The target is a bacterial ABM domain-containing protein.

Target sequence: MLAVVATIKVKPGMDKEFEAVARELVAKVNANEPGCALYALHHGEAAGTYVFLERYVDQAAAEAHRAADHFKTLGRKMGEYMDGRPELLRLREVE

Starting nanobody, numbered sequentially along the chain: DVQLVESGGGLVQPGGSLRLSCAASESIFGAYDIAWYRQGPGEQRELVAVIYTDGRTSYADSVKGRFTISRDNAKNMVYLLMSNLRPEDTAVYYCNRGRGGPWGQGTQVTVSS

This is the structural model for those sequences.
Amino acid sequence: MLAVVATIKVKPGMDKEFEAVARELVAKVNANEPGCALYALHHGEAAGTYVFLERYVDQAAAEAHRAADHFKTLGRKMGEYMDGRPELLRLREVE
Amino acid sequence: DVQLVESGGGLVQPGGSLRLSCAASESIFGAYDIAWYRQGPGEQRELVAVIYTDGRTSYADSVKGRFTISRDNAKNMVYLLMSNLRPEDTAVYYCNRGRGGPWGQGTQVTVSS
Repeated sequence: MLAVVATIKVKPGMDKEFEAVARELVAKVNANEPGCALYALHHGEAAGTYVFLERYVDQAAAEAHRAADHFKTLGRKMGEYMDGRPELLRLREVE
Repeated sequence: DVQLVESGGGLVQPGGSLRLSCAASESIFGAYDIAWYRQGPGEQRELVAVIYTDGRTSYADSVKGRFTISRDNAKNMVYLLMSNLRPEDTAVYYCNRGRGGPWGQGTQVTVSS
């Protein structure tokens, strides 16, 4: 499997707005991406920092996530509340 | 409300073949990735195969080389062709768009001598 750790800083005062859009994205991914084995939002250690933990069965699943209309739409909405670009860590599972 | 209905299950001997069908109430299979899952007795539901909107496919390691997922958008159908069946393939098979969506009744596949 492949994993992604996406770390996001949110603009001061925008946490609630970010969380609302991010929760909708989590629900859409879980309902519409059968190749995605894990997609969950977490608080980071620092205030205003959030982490998505993501797992995909293979490369095709990860590419399907990035191409999905719900990801493009809700990602754009989340971007309004972000302080900079997400930091991405891409990992391959040790088998 | 899109309904997915599984069919084509049955009793087969080891080494046999079956083709499962997934029918939708609406023309949706061009817009969504579709997967087959299975759940054996007392087991958790597991992913078997995925067909993506761009036509690529993914398979669980346990079924690679034996199972083939396919899509017929004109008939609004997704299929799972199962070959060289083993007793371990005994399960209720479900089709769905993702693990968070509603589940149908499934179709029973039993592989027994």

Every structure and outcome here is a computed prediction, with no measured affinity behind it.

Step 1 made Asp33→Ser + Gly98→Leu in the starting nanobody, which served as the first template, and the variant ranked far worse. The binder's Asp33, in CDR1, had rested against the target's Pro34, while Gly98, in CDR3, only grazed target residues Asn30, Ala31, Asn32 and Pro34. The variant could not be placed reliably on the target. Serine offers less surface and leucine needs much more room than glycine, so either could have been responsible.

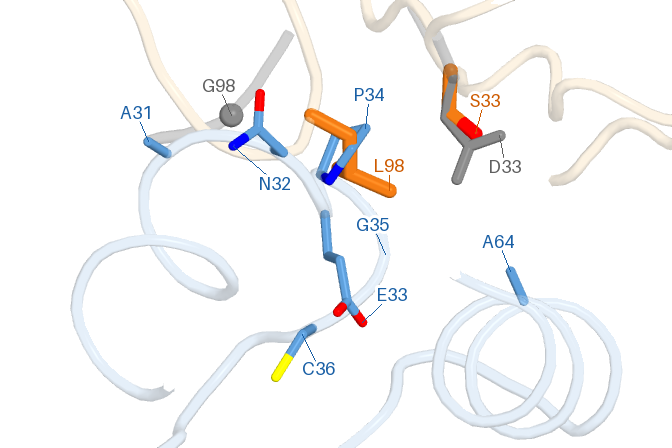
Asp33→Ser + Gly98→Leu laid onto the template's pose near target Ala31 to Cys36, with old side chains gray, new ones orange and target residues blue. In every panel, a dashed line is a polar contact in that particular model; some don't hold up in repeat predictions, and the text doesn't count them.

Step 2 tried Arg56→Ser + Gly98→Leu, and the modelled interface deteriorated sharply. In the template, Arg56 of CDR2 lay against the target's Ala60 and formed a salt bridge with its Glu63. Serine is too short and lacks the charge to do that job. No dependable pose emerged, though with Leu98 present again the blame could not be assigned to serine.

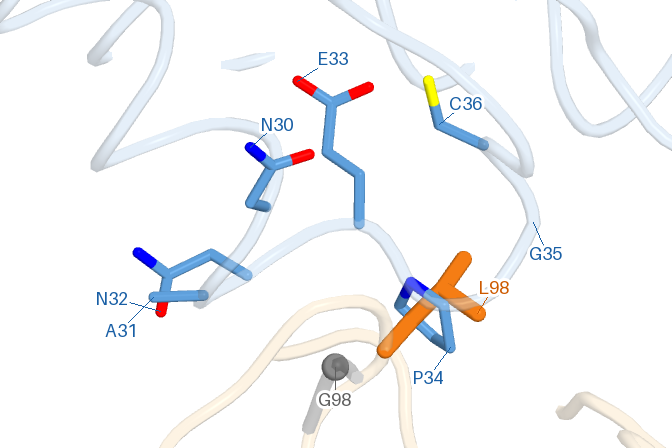
Gly98→Leu laid onto the template's pose beside target Asn30 to Cys36.

Step 3, Tyr52→Phe + Ser58→Asn, ranked far below the template. Both binder positions are in CDR2, where Tyr52 had covered Ala60, Ala61 and Ala64 on a target helix and Ser58 had hydrogen-bonded to the target's Asp58. Phenylalanine keeps the ring and asparagine remains polar, yet the binding position became uncertain. The missing tyrosine hydroxyl or the longer reach of asparagine may have mattered.

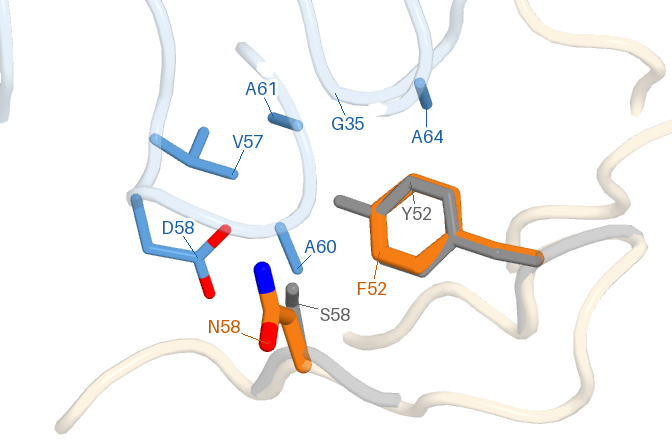
Tyr52→Phe + Ser58→Asn laid onto the template's pose near target Asp58, Ala60, Ala61 and Ala64.

With Asp33→Asn + Tyr52→Ile in step 4, the ranking was far worse. Asparagine preserves the approximate shape of the aspartate that met the target's Pro34 but removes its charge, while isoleucine puts a short, branched group where a ring had met the helix alanines. Isoleucine looked like the bigger disturbance, but there was no trustworthy complex in which to check.

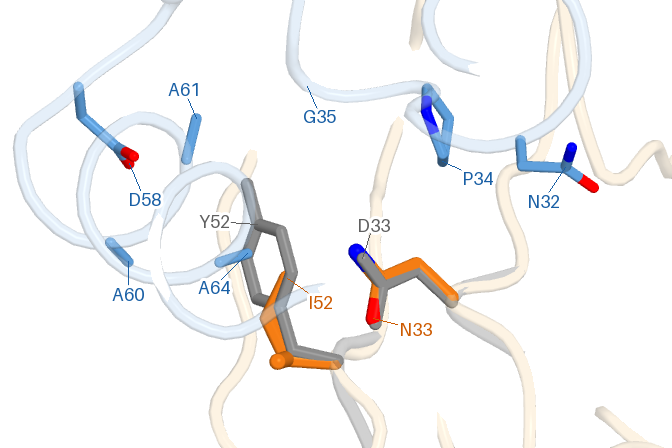
Asp33→Asn + Tyr52→Ile laid onto the template's pose near target Pro34, Ala60, Ala61 and Ala64.

Step 5 introduced Tyr52→Leu + Arg56→Leu and brought a large deterioration in the modelled interface, leaving no well-defined pose. Both original side chains had leaned on the target's Ala60. Leucines suit alanine chemically, but they have less reach, and neither can form a salt bridge with the target's Glu63. Hydrophobic character alone was apparently not enough for this helix.

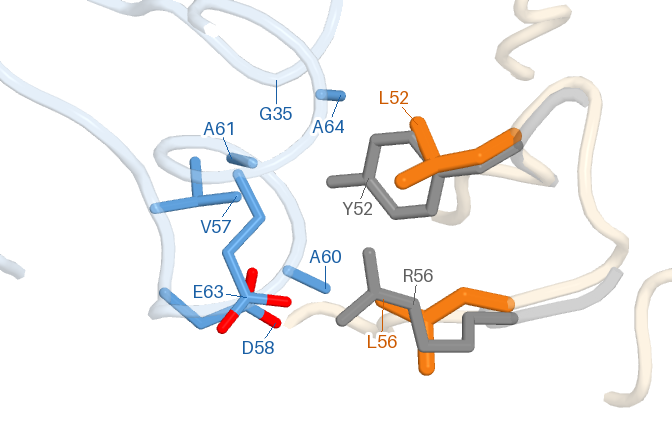
Tyr52→Leu + Arg56→Leu laid onto the template's pose near target Ala60, Ala61, Glu63 and Ala64.

Step 6 tested Tyr52→Ile alone, and it ranked far worse. This single replacement was enough to cost the binder a convincing pose, so the result of step 4 needed no contribution from Asn33. Alanines have very small side chains and present a shallow surface, which a broad ring can plausibly cover better than a group that branches close to the backbone.

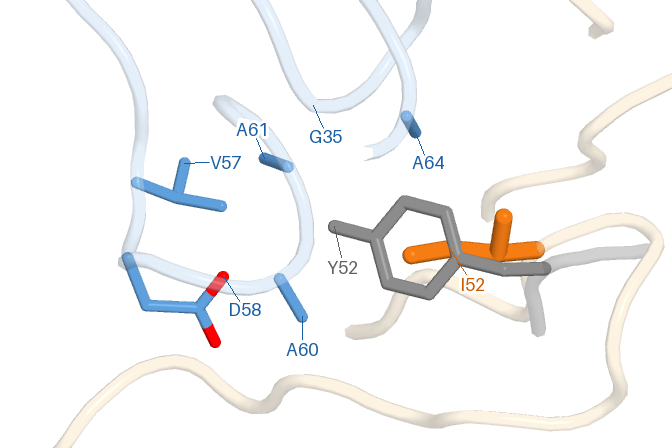
Tyr52→Ile facing target Ala60, Ala61 and Ala64.

In step 7, Tyr52→Trp + Gly98→Arg made the modelled interface much worse. Both replacements added bulk, one over the target's helix alanines and the other where glycine had skimmed the stretch around Asn32 and Pro34. Crowding at either site is a reasonable guess, although the predicted placement was too uncertain to show it.

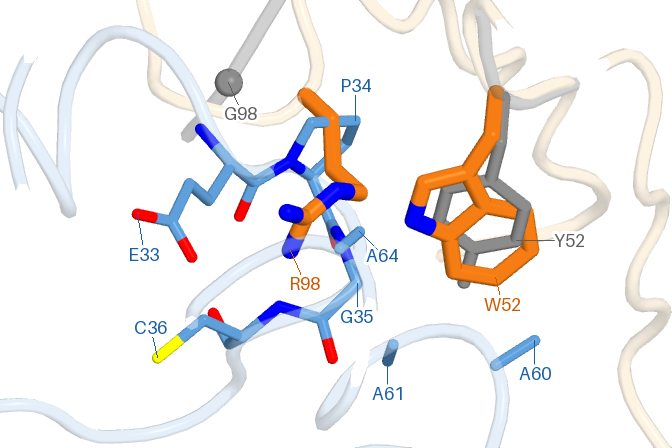
Tyr52→Trp + Gly98→Arg laid onto the template's pose near target Glu33 to Cys36, Ala60, Ala61 and Ala64.

Step 8 made Tyr52→Leu by itself, and the design ranked worse. Leucine still met the target's Ala60 but gave up tyrosine's contacts with Ala61 and Ala64, which suggests that coverage of the helix mattered. The setback was milder than with isoleucine, perhaps because leucine branches farther from the backbone. The starting nanobody remained the template.

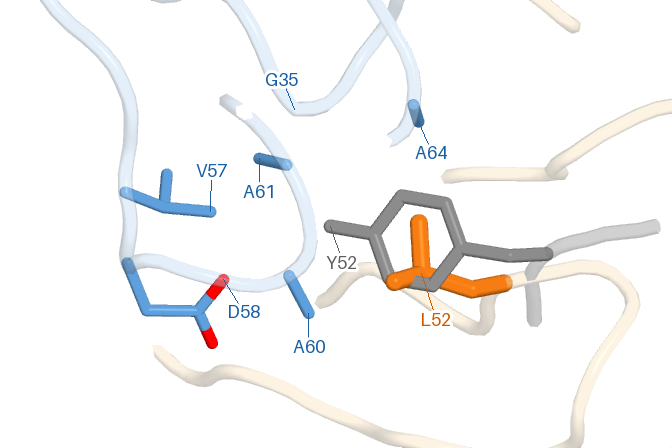
Tyr52→Leu facing target Ala60, Ala61 and Ala64.

Step 9 combined Phe29→Leu + Gly100→Asn, and the modelled interface improved. Position 29, in the binder's CDR1, had no lasting contact with the target before or after. In CDR3, Gly100 had made a backbone-to-backbone hydrogen bond with the target's Asn30, and Asn100 kept it while also laying its side chain against that residue. A modest polar group suits such a polar neighbor and is the visible explanation, though Leu29 could have helped indirectly. Both replacements entered the template.

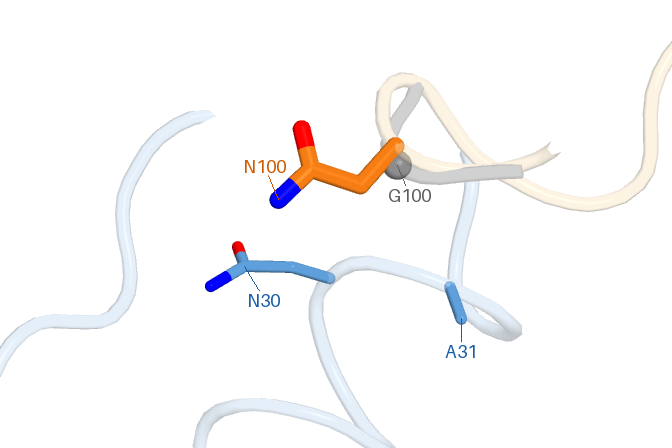
Gly100→Asn beside target Asn30 and Ala31.

Step 10, Asp33→Gln + Thr53→Ile, ranked better than that new template. The binder's Gln33 retained the contact with the target's Pro34 and extended to its Glu33. Glutamine is longer than aspartate and uncharged, so it may approach an acidic residue more comfortably. Position 53, in CDR2, made no consistent target contact as either threonine or isoleucine, and its share of the gain is unknown. The pair was carried forward.

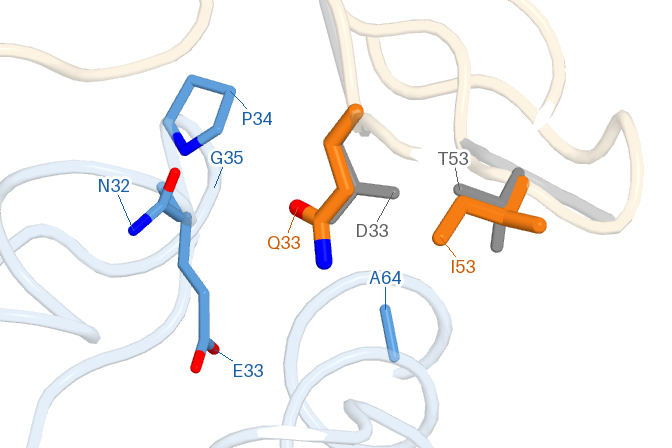
Asp33→Gln + Thr53→Ile with target Asn32, Glu33, Pro34, Gly35 and Ala64.

Gly101→Ala was the only replacement in step 11, and it improved the modelled interface. This CDR3 glycine had made no regular contact, and alanine merely brushed the target's Ala31. More happened next door, where the binder's Asn100 settled against Ala31 and gained backbone hydrogen bonding with Asn30, of the kind seen in step 9. Alanine restricts the backbone more than glycine does, so it may have steadied the loop in a useful shape. Ala101 joined the template.

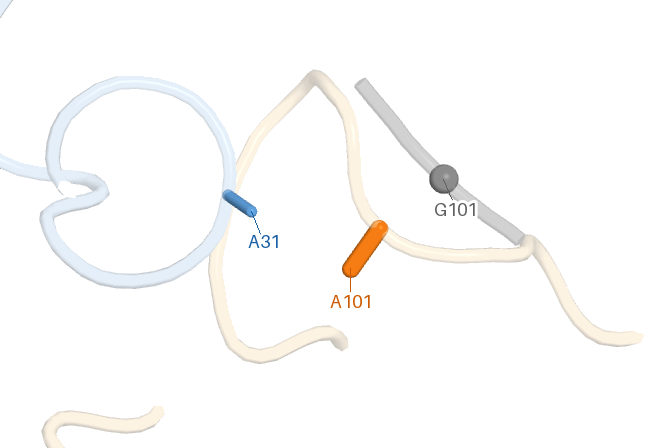
Gly101→Ala next to target Ala31.

Step 12 tried Gly98→Leu + Asn100→Tyr, which ranked far worse. By now the binder's Gly98 made a backbone hydrogen bond with the target's Ala31, and Asn100 was bonded to Asn30 and nestled against both residues. The variant had no credible pose. Backbone pairing requires a close approach, which either large side chain could have obstructed.

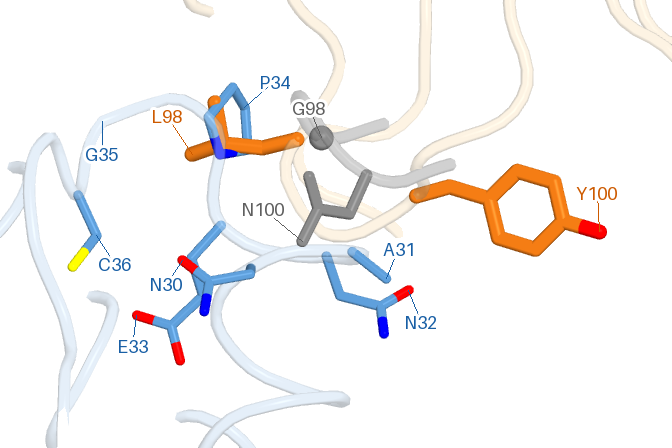
Gly98→Leu + Asn100→Tyr laid onto the template's pose beside target Asn30 to Cys36.

The modelled interface deteriorated greatly in step 13, with Arg97→Gly + Gly98→Gln. Arg97, in CDR3, had hydrogen-bonded to the target's Asn32 and to the backbone of Ala31, the residue that Gly98 also engaged. The replacements removed arginine's hydrogen-bond donors and added a side chain at a closely fitted position. Either might explain why the binder no longer found a clear placement.

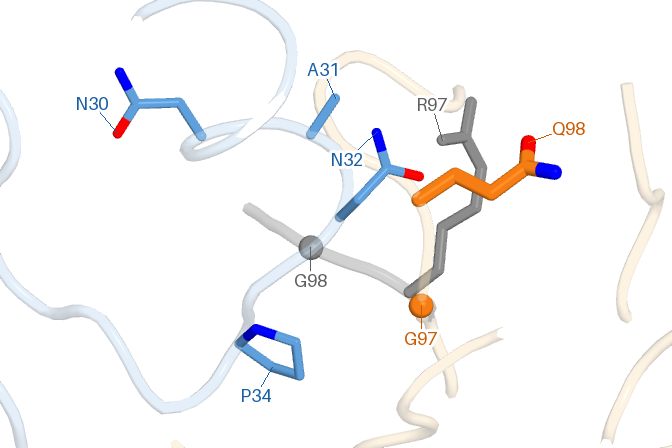
Arg97→Gly + Gly98→Gln laid onto the template's pose near target Asn30, Ala31, Asn32 and Pro34.

Step 14 made Tyr32→Trp + Ala35→Pro in CDR1, and the result ranked well below the template, a large drop. The binder's Tyr32 had lightly touched the target's Asn32, whereas tryptophan held no contact. Pro35 met the target's Pro34 just as alanine had. The larger losses were in CDR3, where Arg99 and Asn100 lost backbone hydrogen bonds to the target's Asn30 and Asn100 came away from Ala31. A bigger ring or proline's constrained backbone may have shifted the neighboring loop.

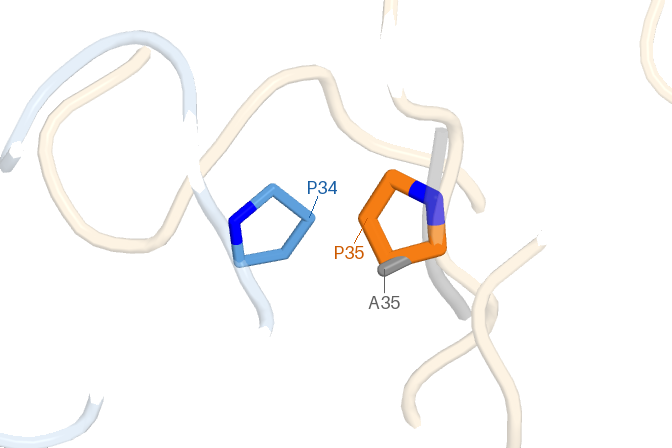
Ala35→Pro against target Pro34.

In step 15, Ala35→Phe + Val50→Trp ranked far worse and gave no reliable complex. The binder's Ala35 and Val50, the latter in CDR2, had both cradled the target's Pro34. Aromatic rings often stack well on proline, but here they probably filled the space that the proline itself needed.

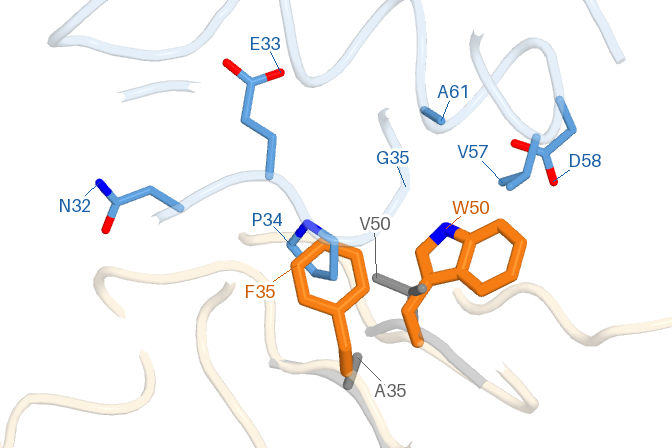
Ala35→Phe + Val50→Trp laid onto the template's pose near target Asn32 to Gly35, Val57, Asp58 and Ala61.

Step 16 applied Gln33→Asp + Ala101→Gly, restoring two starting residues, and the modelled interface deteriorated. The binder's Asp33 kept the target's Pro34 but no longer reached Glu33, and both Gly101 and Asn100 lost touch with the target's Ala31. Framework residue Leu47 also came off Pro34. This agreed with the readings of steps 10 and 11, without separating the two reversals.

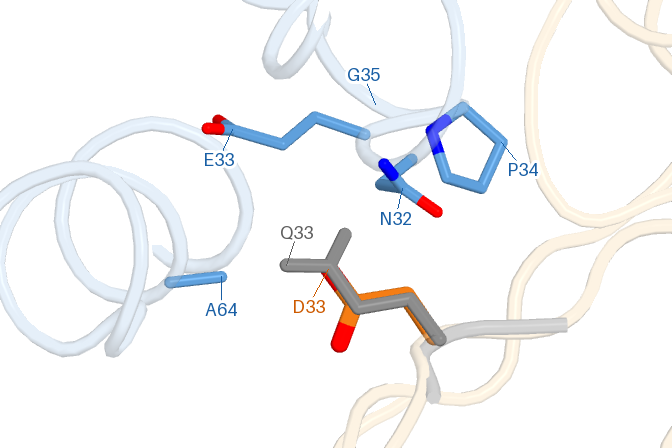
Gln33→Asp near target Asn32, Glu33, Pro34 and Gly35.

Step 17 paired Tyr52→Trp + Arg56→Glu and ranked far worse, with the pose unresolved. The template's Arg56 had lain along the target's Ala60 and Glu63 and formed a salt bridge with the latter. Glutamate would set like charges against each other there, while tryptophan might fit the helix alanines poorly. Both are plausible causes.

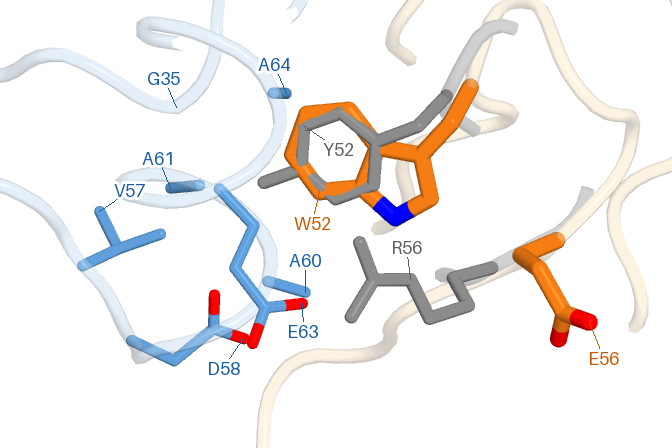
Tyr52→Trp + Arg56→Glu laid onto the template's pose near target Ala60, Ala61, Glu63 and Ala64.

The best design overall was the template from step 11, carrying Phe29→Leu + Asp33→Gln + Thr53→Ile + Gly100→Asn + Gly101→Ala. It ranked far better than the starting nanobody, and its interface was predicted with confidence.

Final sequence: DVQLVESGGGLVQPGGSLRLSCAASESILGAYQIAWYRQGPGEQRELVAVIYIDGRTSYADSVKGRFTISRDNAKNMVYLLMSNLRPEDTAVYYCNRGRNAPWGQGTQVTVSS

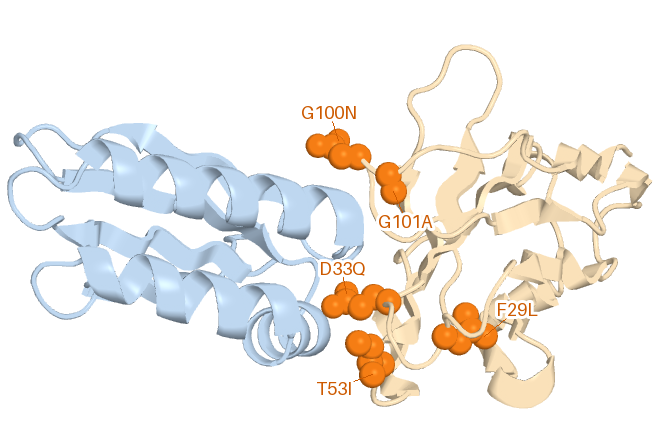
The whole final complex, with the target pale blue, the binder pale orange and side chains that differ from the start as orange spheres.

Against the target's Asn30 to Asn32, the predictions favored a close-fitting CDR3 rich in hydrogen bonds. The binder's Arg97 engaged Ala31 and Asn32, and Gly98 paired with the Ala31 backbone. Arg99, which was never varied, bonded to Asn30 and the backbones of Cys36 and Ala37 while resting on Ala37. Modest additions, asparagine at binder position 100 and alanine at 101, suited this patch. Every variant with a side chain at 98 ranked far worse, though each carried another replacement too.

Around the target's Pro34, they favored the aliphatic side chains of the binder's Ala35, Leu47 and Val50, with a neutral glutamine at binder position 33 reaching the target's Glu33. Along the helix from Ala60 to Ala64, they favored Tyr52 over the alanines and a positive Arg56 opposite Glu63, with the small, polar Ser58 bonding to the target's nearby Asp58. Leucine and isoleucine at binder position 52 are the clearest things to avoid, since each ranked worse alone. On the weaker evidence of paired replacements, the predictions also argue against crowding Pro34 with aromatics, adding bulk at Gly98, combining Trp32 with Pro35 in CDR1, or giving up Arg56 or Arg97.